Minibinder changes against a Cyanophyceae DUF4258 domain-containing protein

Target sequence: MRRLGLAKLGFMGILFGINWLSMGQAWGQSIPRIKTGVMYPQVRQELLSRGWILLPNASLLESPRLKPLERYLLNQQGYSELYGCELSGVDLCAFRFQSRKGDVLEISTVHLSVTPDGTILSWTRRRPAK

Starting minibinder: DEAEEEILAEVLADFDLDEDEKEMLRILIRILRGQYEAAGEPEKAQEEIVRKLKEFVRKNPELFRRLARQQ

Here is the predicted structure of the unmutated complex.
Amino acid sequence: MRRLGLAKLGFMGILFGINWLSMGQAWGQSIPRIKTGVMYPQVRQELLSRGWILLPNASLLESPRLKPLERYLLNQQGYSELYGCELSGVDLCAFRFQSRKGDVLEISTVHLSVTPDGTILSWTRRRPAK
Amino acid sequence: DEAEEEILAEVLADFDLDEDEKEMLRILIRILRGQYEAAGEPEKAQEEIVRKLKEFVRKNPELFRRLARQQ
């Protein structure tokens, strides 16, 4: 017997699977409570759970000259939504997500070497021009 | 609060900033102090934050101004 918890999760997964598809799509276009000072990985997981889509920056992903922090975030952490970083005194990064309607959510983060995944500084949401 | 104002005053010695820019510095100071405290290095925060913020504002004035306008 593998685990009783796995069997219960499988049964619950079936029920939540239906709820996920229906309710997650409607709910996933809302913005969670994003607060200054919260850790970015926590906010990232919340956005993904609400159906926001990672918005990669192709120019950065193809760059031969990634900054060290960008390399860490992209290659080790797998944050493909990274738009870029500015390493000049204060290490600031931007991450982008897209809603199903095409709204772009940009999150700005502050990084130190001891907190390399970053904390929220601010965010903006832009509706694409129609 | 007193430590944040000391840091702010030291950064402002090098720059003539408007009220929105000063408020952005206060936000950054709070974030950076929190990170140094979480890392167990609170006594290094004042000197390091002043240095980092002066460098940031000096080298990235347009980015800093844009951040200040968003807040």
């Amino acid at each position: 017997m593998r685990r009783l918890g796995l069997a219960k999760l499988g049964f619950m997964g079936i029920l939540f699977g239906i709820n996920w598809l229906s309710m997650g799509q409607a709910w996933g276009q809302s913005i969670p409570r994003i607060k200054t000072g919260v850790m970015y990985p926590q906010v990232r997981q919340e956005l993904l759970s609400r159906g926001w889509i990672l918005l990669p920056n192709a120019s950065l992903l193809e760059s031969p000259r990634l900054k060290p922090l960008e390399r860490y975030l992209l290659n080790q952490q797998g944050y493909s939504e990274l738009y870029g970083c500015e390493l000049s005194g204060v290490d600031l990064c931007a991450f982008r997500f897209q809603s199903r309607k095409g709204d772009v959510l940009e999150i700005s983060t502050v990084h130190l070497s001891v907190t390399p995944d970053g904390t929220i500084l601010s965010w903006t949401r832009r509706r694409p021009a129609k | 609060d007193e430590a944040e104002e000391e840091i702010l005053a030291e950064v402002l010695a090098d720059f003539d900033l408007d009220e929105d820019e000063k408020e952005m510095l206060r936000i950054l100071i709070r974030i950076l102090r929190g990170q140094y405290e979480a890392a167990g290095e609170p006594e290094k925060a004042q000197e390091e934050i002043v240095r980092k913020l002066k460098e940031f504002v000096r080298k990235n004035p347009e980015l800093f101004r844009r951040l200040a306008r968003q807040q």

The site on this DUF4258 domain-containing protein combines strands, carrying E86, L92, V110, L121 and T124, with loops, carrying T36, S88, G89, V90, L112 and V114. The 71-residue binder starts with helix 2 against target V110, L112, V114 and L121, helix 3 along target S88 to L92, and helix 4 beside target E86 and L121. All structures and outcomes here are computed predictions, with no binding measured. Changes are always in the binder, and each mutant is made from, and compared with, the best design so far.

1. I to F at position 31, with E to R at position 55, is predicted to weaken binding. On helix 2, I31 packs against target T36, V110 and L121, and the larger F31 also reaches target G37, T119 and I120. On helix 3, R55 stays against target S88 and G89. However, binder Q35 loses its hydrogen bond to the target V110 backbone and binder L67 leaves target L121, so accommodating the new side chains may cost contacts elsewhere.

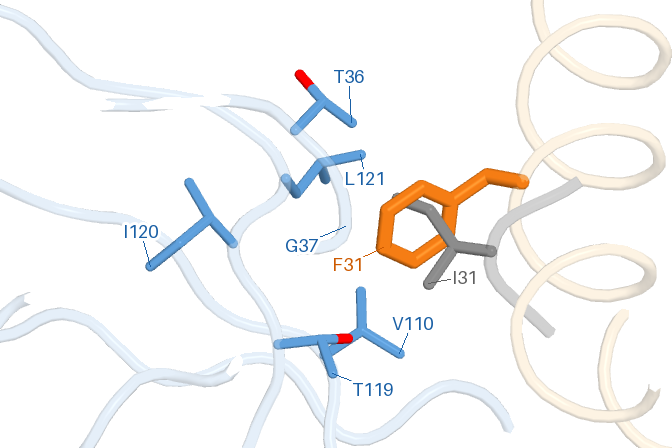
I to F at position 31, with the old side chain gray, the new one orange, and target residues including T36, V110 and L121 blue. These views use one predicted model apiece and draw its polar contacts as dashes; the discussion ignores those that don't recur across predictions.

2. This mutant pairs I to F at position 31 with L to P at position 67, and the modelled interface deteriorates. F31 again spreads onto target T119 and I120, while P67 gives up the leucine's contact with target L121. The binder shifts, and its Q35 loses hydrogen bonds to target V110 and T115. Proline may distort helix 4, although the loss of the V110 bond in both F31 mutants also casts suspicion on the ring.

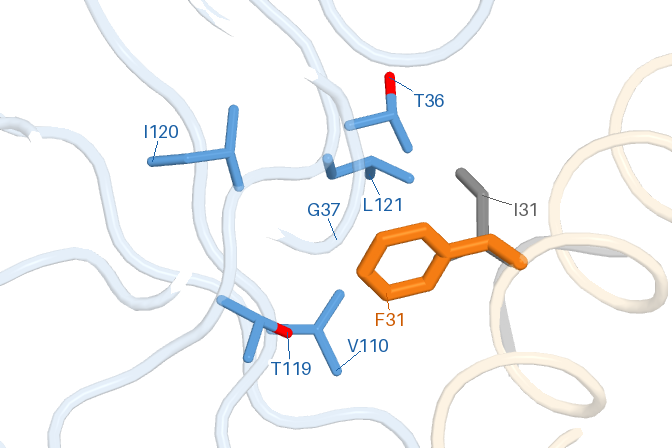
I to F at position 31 near target T36, V110 and L121, with the old binder laid onto the new pose.

3. L to Y at position 53 and F to L at position 56 are predicted to be very damaging. In helix 3, L53 only grazes target V90, whereas F56 rests on target V90 and L92. The mutant cannot be placed reliably on the target. Leucine may cover that hydrophobic patch less well, or tyrosine may disturb the binder's own packing.

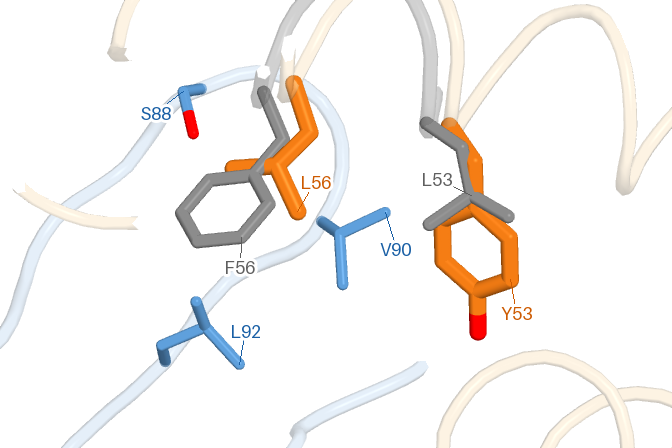
F to L at position 56 and L to Y at position 53, with target S88, V90 and L92.

4. E to N at position 55 and L to V at position 63 are predicted to be tolerated, with no clear gain or loss. N55 lets go of target S88 and G89, and the shorter V63 in helix 4 hardly reaches target E86. Binder F56 and N60 gain packing against target S88, which may compensate. The changes are not carried forward.

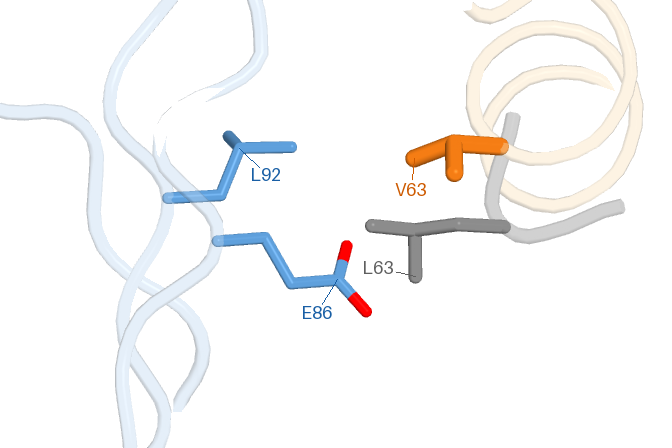
L to V at position 63, beside target E86 and L92.

5. With L to N at position 28 and K to Q at position 52, the binder is predicted to bind much more weakly. L28 in helix 2 normally meets target L121, and K52 in helix 3 lies against target G89 and L112. No dependable arrangement emerges for the mutant. A polar asparagine is plausibly a poor partner for leucine, but its effect cannot be separated from that of Q52.

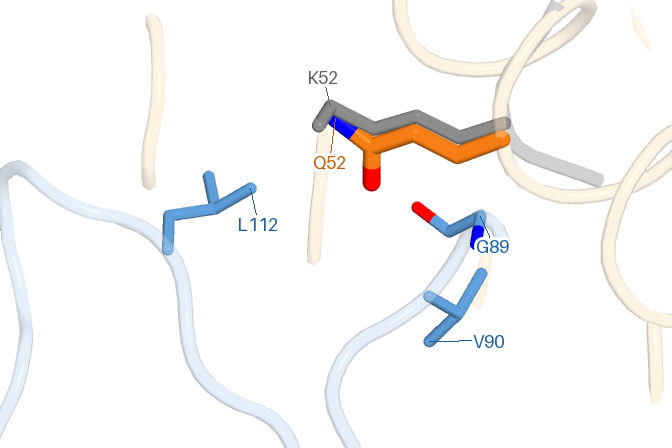
K to Q at position 52 near target G89, V90 and L112, with the mutant laid onto the earlier pose.

6. A to F at position 39, together with Q to Y at position 70, is expected to hurt badly. A39 in helix 2 contacts target V114, and Q70 in the binder's tail contacts target T124. The mutant's placement is too uncertain to read contacts from. One or both rings may be too bulky for these positions.

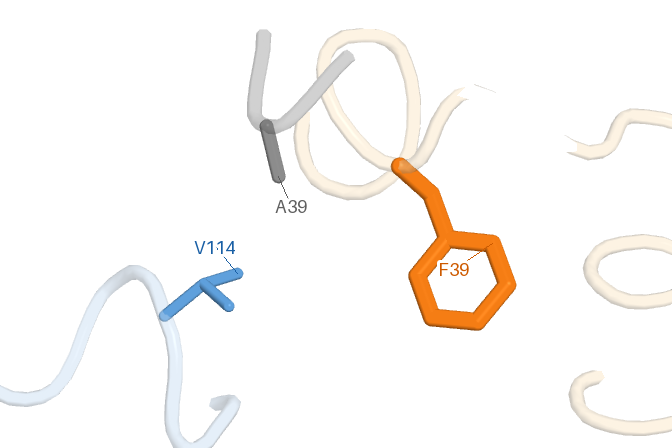
A to F at position 39 beside target V114, with the mutant laid onto the earlier pose.

7. Q to F at position 35 and K to H at position 59 leave the modelled interface about as good as before. On helix 2, Q35 hydrogen-bonds to target T115, T119 and the V110 backbone. F35 packs against those same residues and keeps target L112, apparently trading polar bonds for surface contact, though binder A39 leaves target V114. H59, like the lysine, only brushes target S88. Neither change is kept.

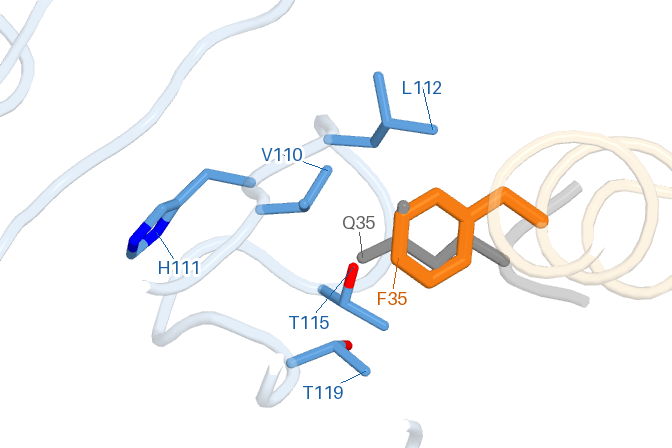
Q to F at position 35, among target V110, L112, T115 and T119.

8. The modelled interface deteriorates with L to A at position 32 and K to P at position 59. Alanine in helix 2 scarcely reaches target L112, where the leucine packed, and P59 loses a marginal contact with target S88. Binder L28 also comes off target L121. Lost hydrophobic bulk and a proline in helix 3 are both plausible causes.

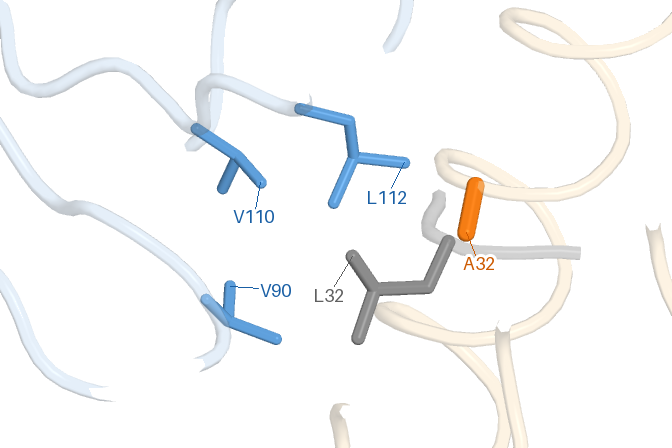
L to A at position 32, with target V90, V110 and L112.

9. Q to F at position 35, now with K to L at position 52, is predicted to weaken binding. F35 makes the same contacts as in mutant 7, but L52 only skims target G89 and L112. Binder Y36 and A39 come away from target L112 and V114. Since F35 is tolerated in mutant 7, the likelier cause is L52, which lacks lysine's reach and charge.

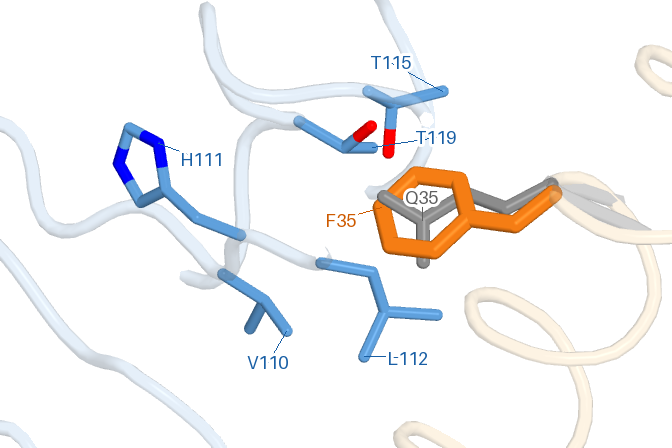
Q to F at position 35 near target V110, L112 and T119, with the old binder laid onto the new pose.

10. K to F at position 52 and L to F at position 53 are predicted to be severely damaging. They replace the lysine lying on target G89 and L112 and the leucine near target V90, and the resulting complex has no trustworthy geometry. Adjacent rings on helix 3 may crowd the target loop or the binder's own core.

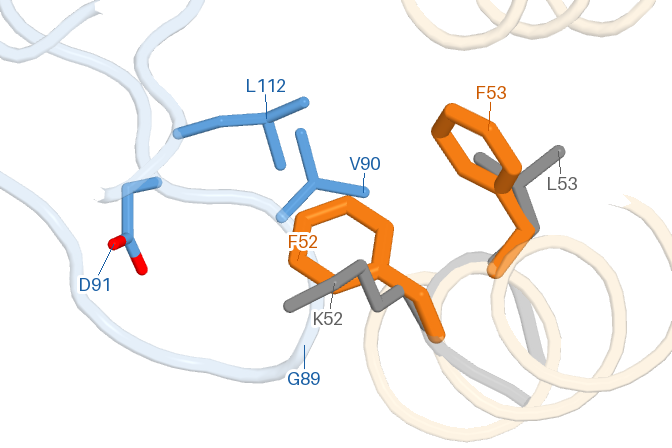
K to F at position 52 and L to F at position 53 near target G89, V90 and L112, with the mutant laid onto the earlier pose.

11. With I to V at position 27 and Q to E at position 35, the modelled interface improves. V27 in helix 2 remains at the fringe of target T36 and L121. E35 gives up the glutamine's hydrogen bonds and lies against target L112 and V114, while binder Q70 gains a hydrogen bond to target S122. Binder Y36, A39 and K52 lose packing on the target's L112 loop, so the contacts do not fully explain the gain. This becomes the best design so far.

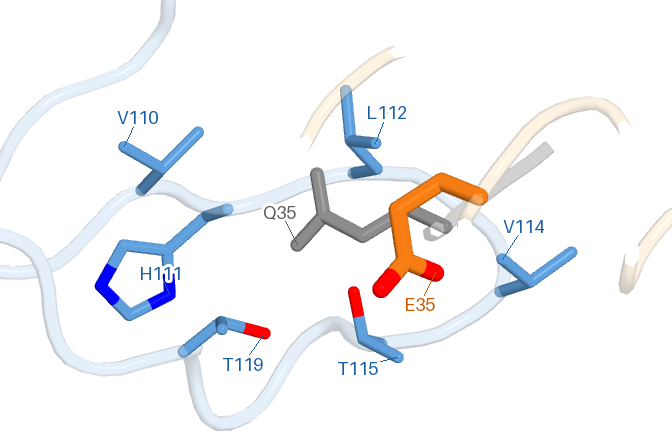
Q to E at position 35, with target V110, L112, V114 and T119.

12. E to R at position 55 and K to R at position 59 are expected to hurt greatly. E55 packs against target S88 and G89, with K59 at the edge of S88. Neither arginine holds a lasting target contact, and the binder shifts. The added bulk or positive charge may suit this side of helix 3 poorly.

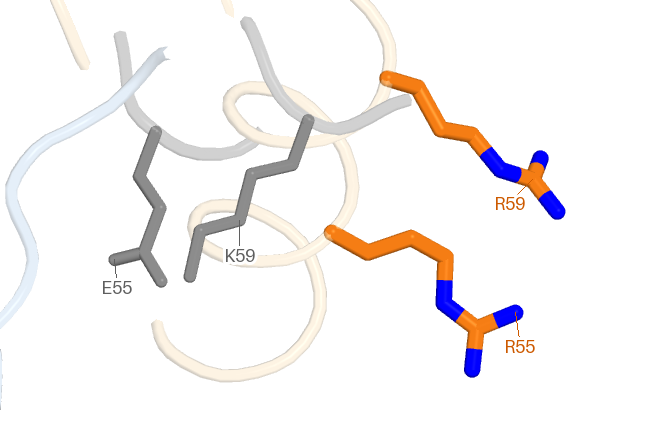
E to R at position 55 and K to R at position 59, with the old binder laid onto the new pose and no target residue near enough to draw.

13. K to I at position 44 and Q to R at position 46 are predicted to strengthen binding. Neither helix 3 position makes steady contact with the target, before or after. Elsewhere, binder E35 gains a hydrogen bond to target T119 and binder Y36 returns to target L112, while binder Q70 loses target S122 and T124. The effect is presumably indirect, perhaps through how the helices settle. Both changes are carried forward.

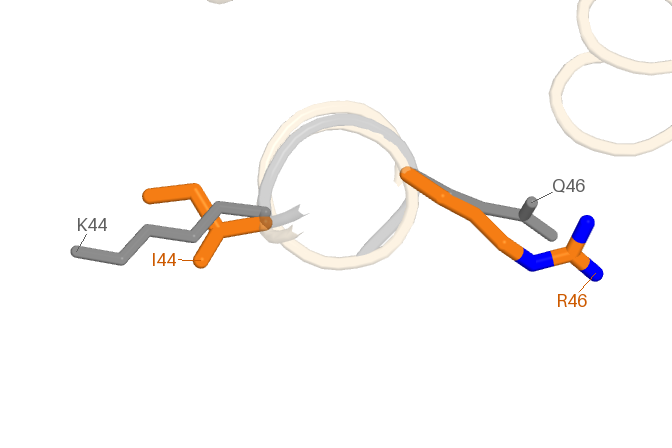
K to I at position 44 and Q to R at position 46, with the old binder laid onto the new pose and no target residue near enough to draw.

14. A mutant with L to E at position 53 and N to D at position 60 is predicted to bind far more weakly. E53 loses the leucine's slight contact with target V90. In the loop after helix 3, N60 lightly touches target S88, whereas D60 puts a negative charge near target E86. Binder Y36 also leaves target L112. Repulsion is a likely contributor, and a charge at position 53 may unsettle the fold.

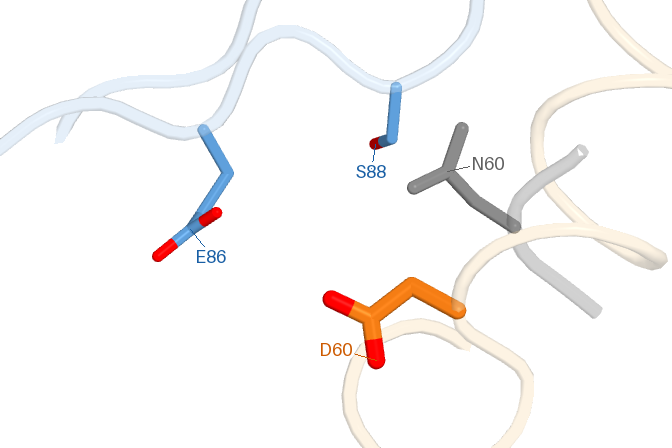
N to D at position 60, beside target E86 and S88.

15. L to V at position 17 and A to L at position 39 are predicted to be advantageous. Loop position 17 has no persistent target contact in either form, while L39 offers target V114 a larger hydrophobic partner than alanine. Binder E35 gains hydrogen bonds to the side chain and backbone of target S113. Binder L32 moves from target L112 to V90, and binder I31 leaves target T36 and L121. Either change could drive this rearrangement, and both enter the best design so far.

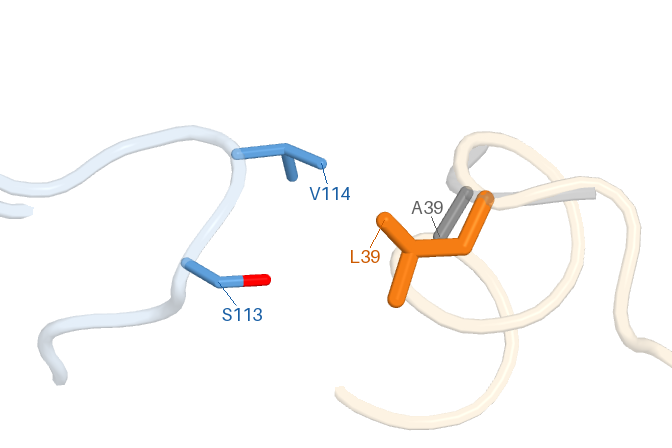
A to L at position 39 near target S113 and V114, with the old binder laid onto the new pose.

16. After L to I at position 28 and Q to K at position 70, the modelled interface deteriorates sharply. I28 still meets target L121. In the best design so far, Q70 hydrogen-bonds to target S108 and S122 and packs against target W123 and T124, but K70 merely grazes T124. Binder Q71 also loses its backbone hydrogen bond with target W123. This points toward position 70, where an amide can both donate and accept hydrogen bonds and lysine can only donate.

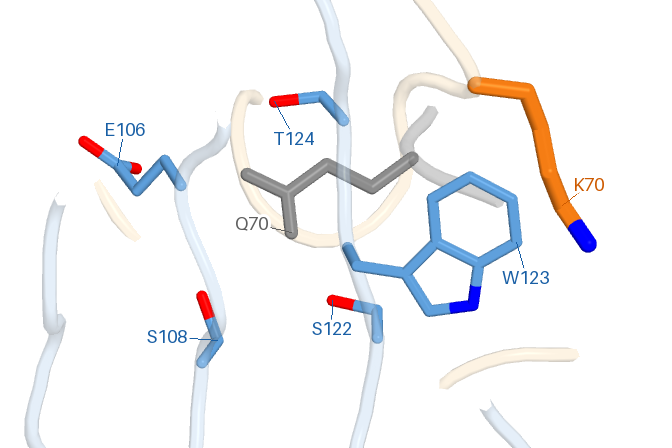
Q to K at position 70, with target S108, S122, W123 and T124.

17. L to F at position 67 and Q to L at position 71 are predicted to weaken binding greatly. F67 keeps target L121 and adds target L92 and S108, but L71 loses the glutamine's packing and backbone hydrogen bond with target W123. Binder R66 comes near the like-charged target R96, and binder L32 leaves target V90. Either change may displace the tail.

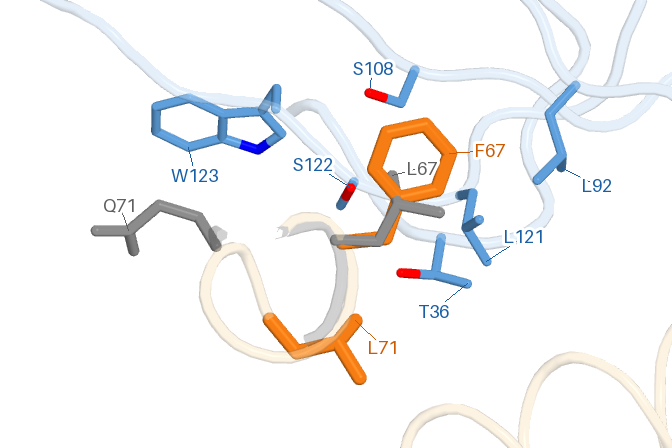
L to F at position 67 and Q to L at position 71, with target L92, S108, L121 and W123.

The best design overall is mutant 15, predicted to bind much more tightly than the start. Its changed residues are V17, V27, E35, L39, I44 and R46.

Final sequence: DEAEEEILAEVLADFDVDEDEKEMLRVLIRILRGEYEALGEPEIAREEIVRKLKEFVRKNPELFRRLARQQ

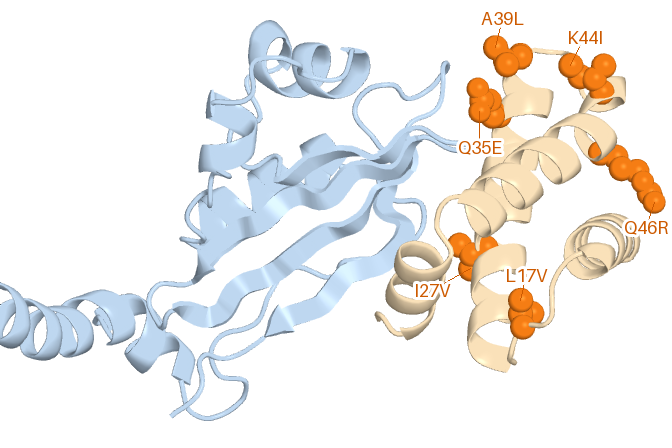
The whole final complex, with the target pale blue, the binder pale orange and the side chains that differ from the start as orange spheres.

The predictions favor a hydrophobic centre with polar contacts at its edges, although every mutant carries paired changes and preferences at single positions are inferred. Aliphatic side chains suit binder positions 28 and 67 against target L121, 31 against target V110, 32 against target V90, and 39 against target V114. Binder F56 supplies a ring over target V90 and L92.

At the edges, the favored design has E35 hydrogen-bonding to target S113, though position 35 also tolerates a ring in one mutant. Binder K52, E55 and a neutral N60 line target S88 and G89. Glutamines at binder positions 70 and 71 tie the tail to target S108, S122 and W123. Positions without direct contact, such as 44 and 46, are also worth varying.

The predictions disfavor mutants with rings at binder positions 31, 39, 52 or 67, replacements for L53, Q70 or Q71, a polar residue at 28, arginine at 55, prolines in the contacting helices, or a negative charge beside target E86.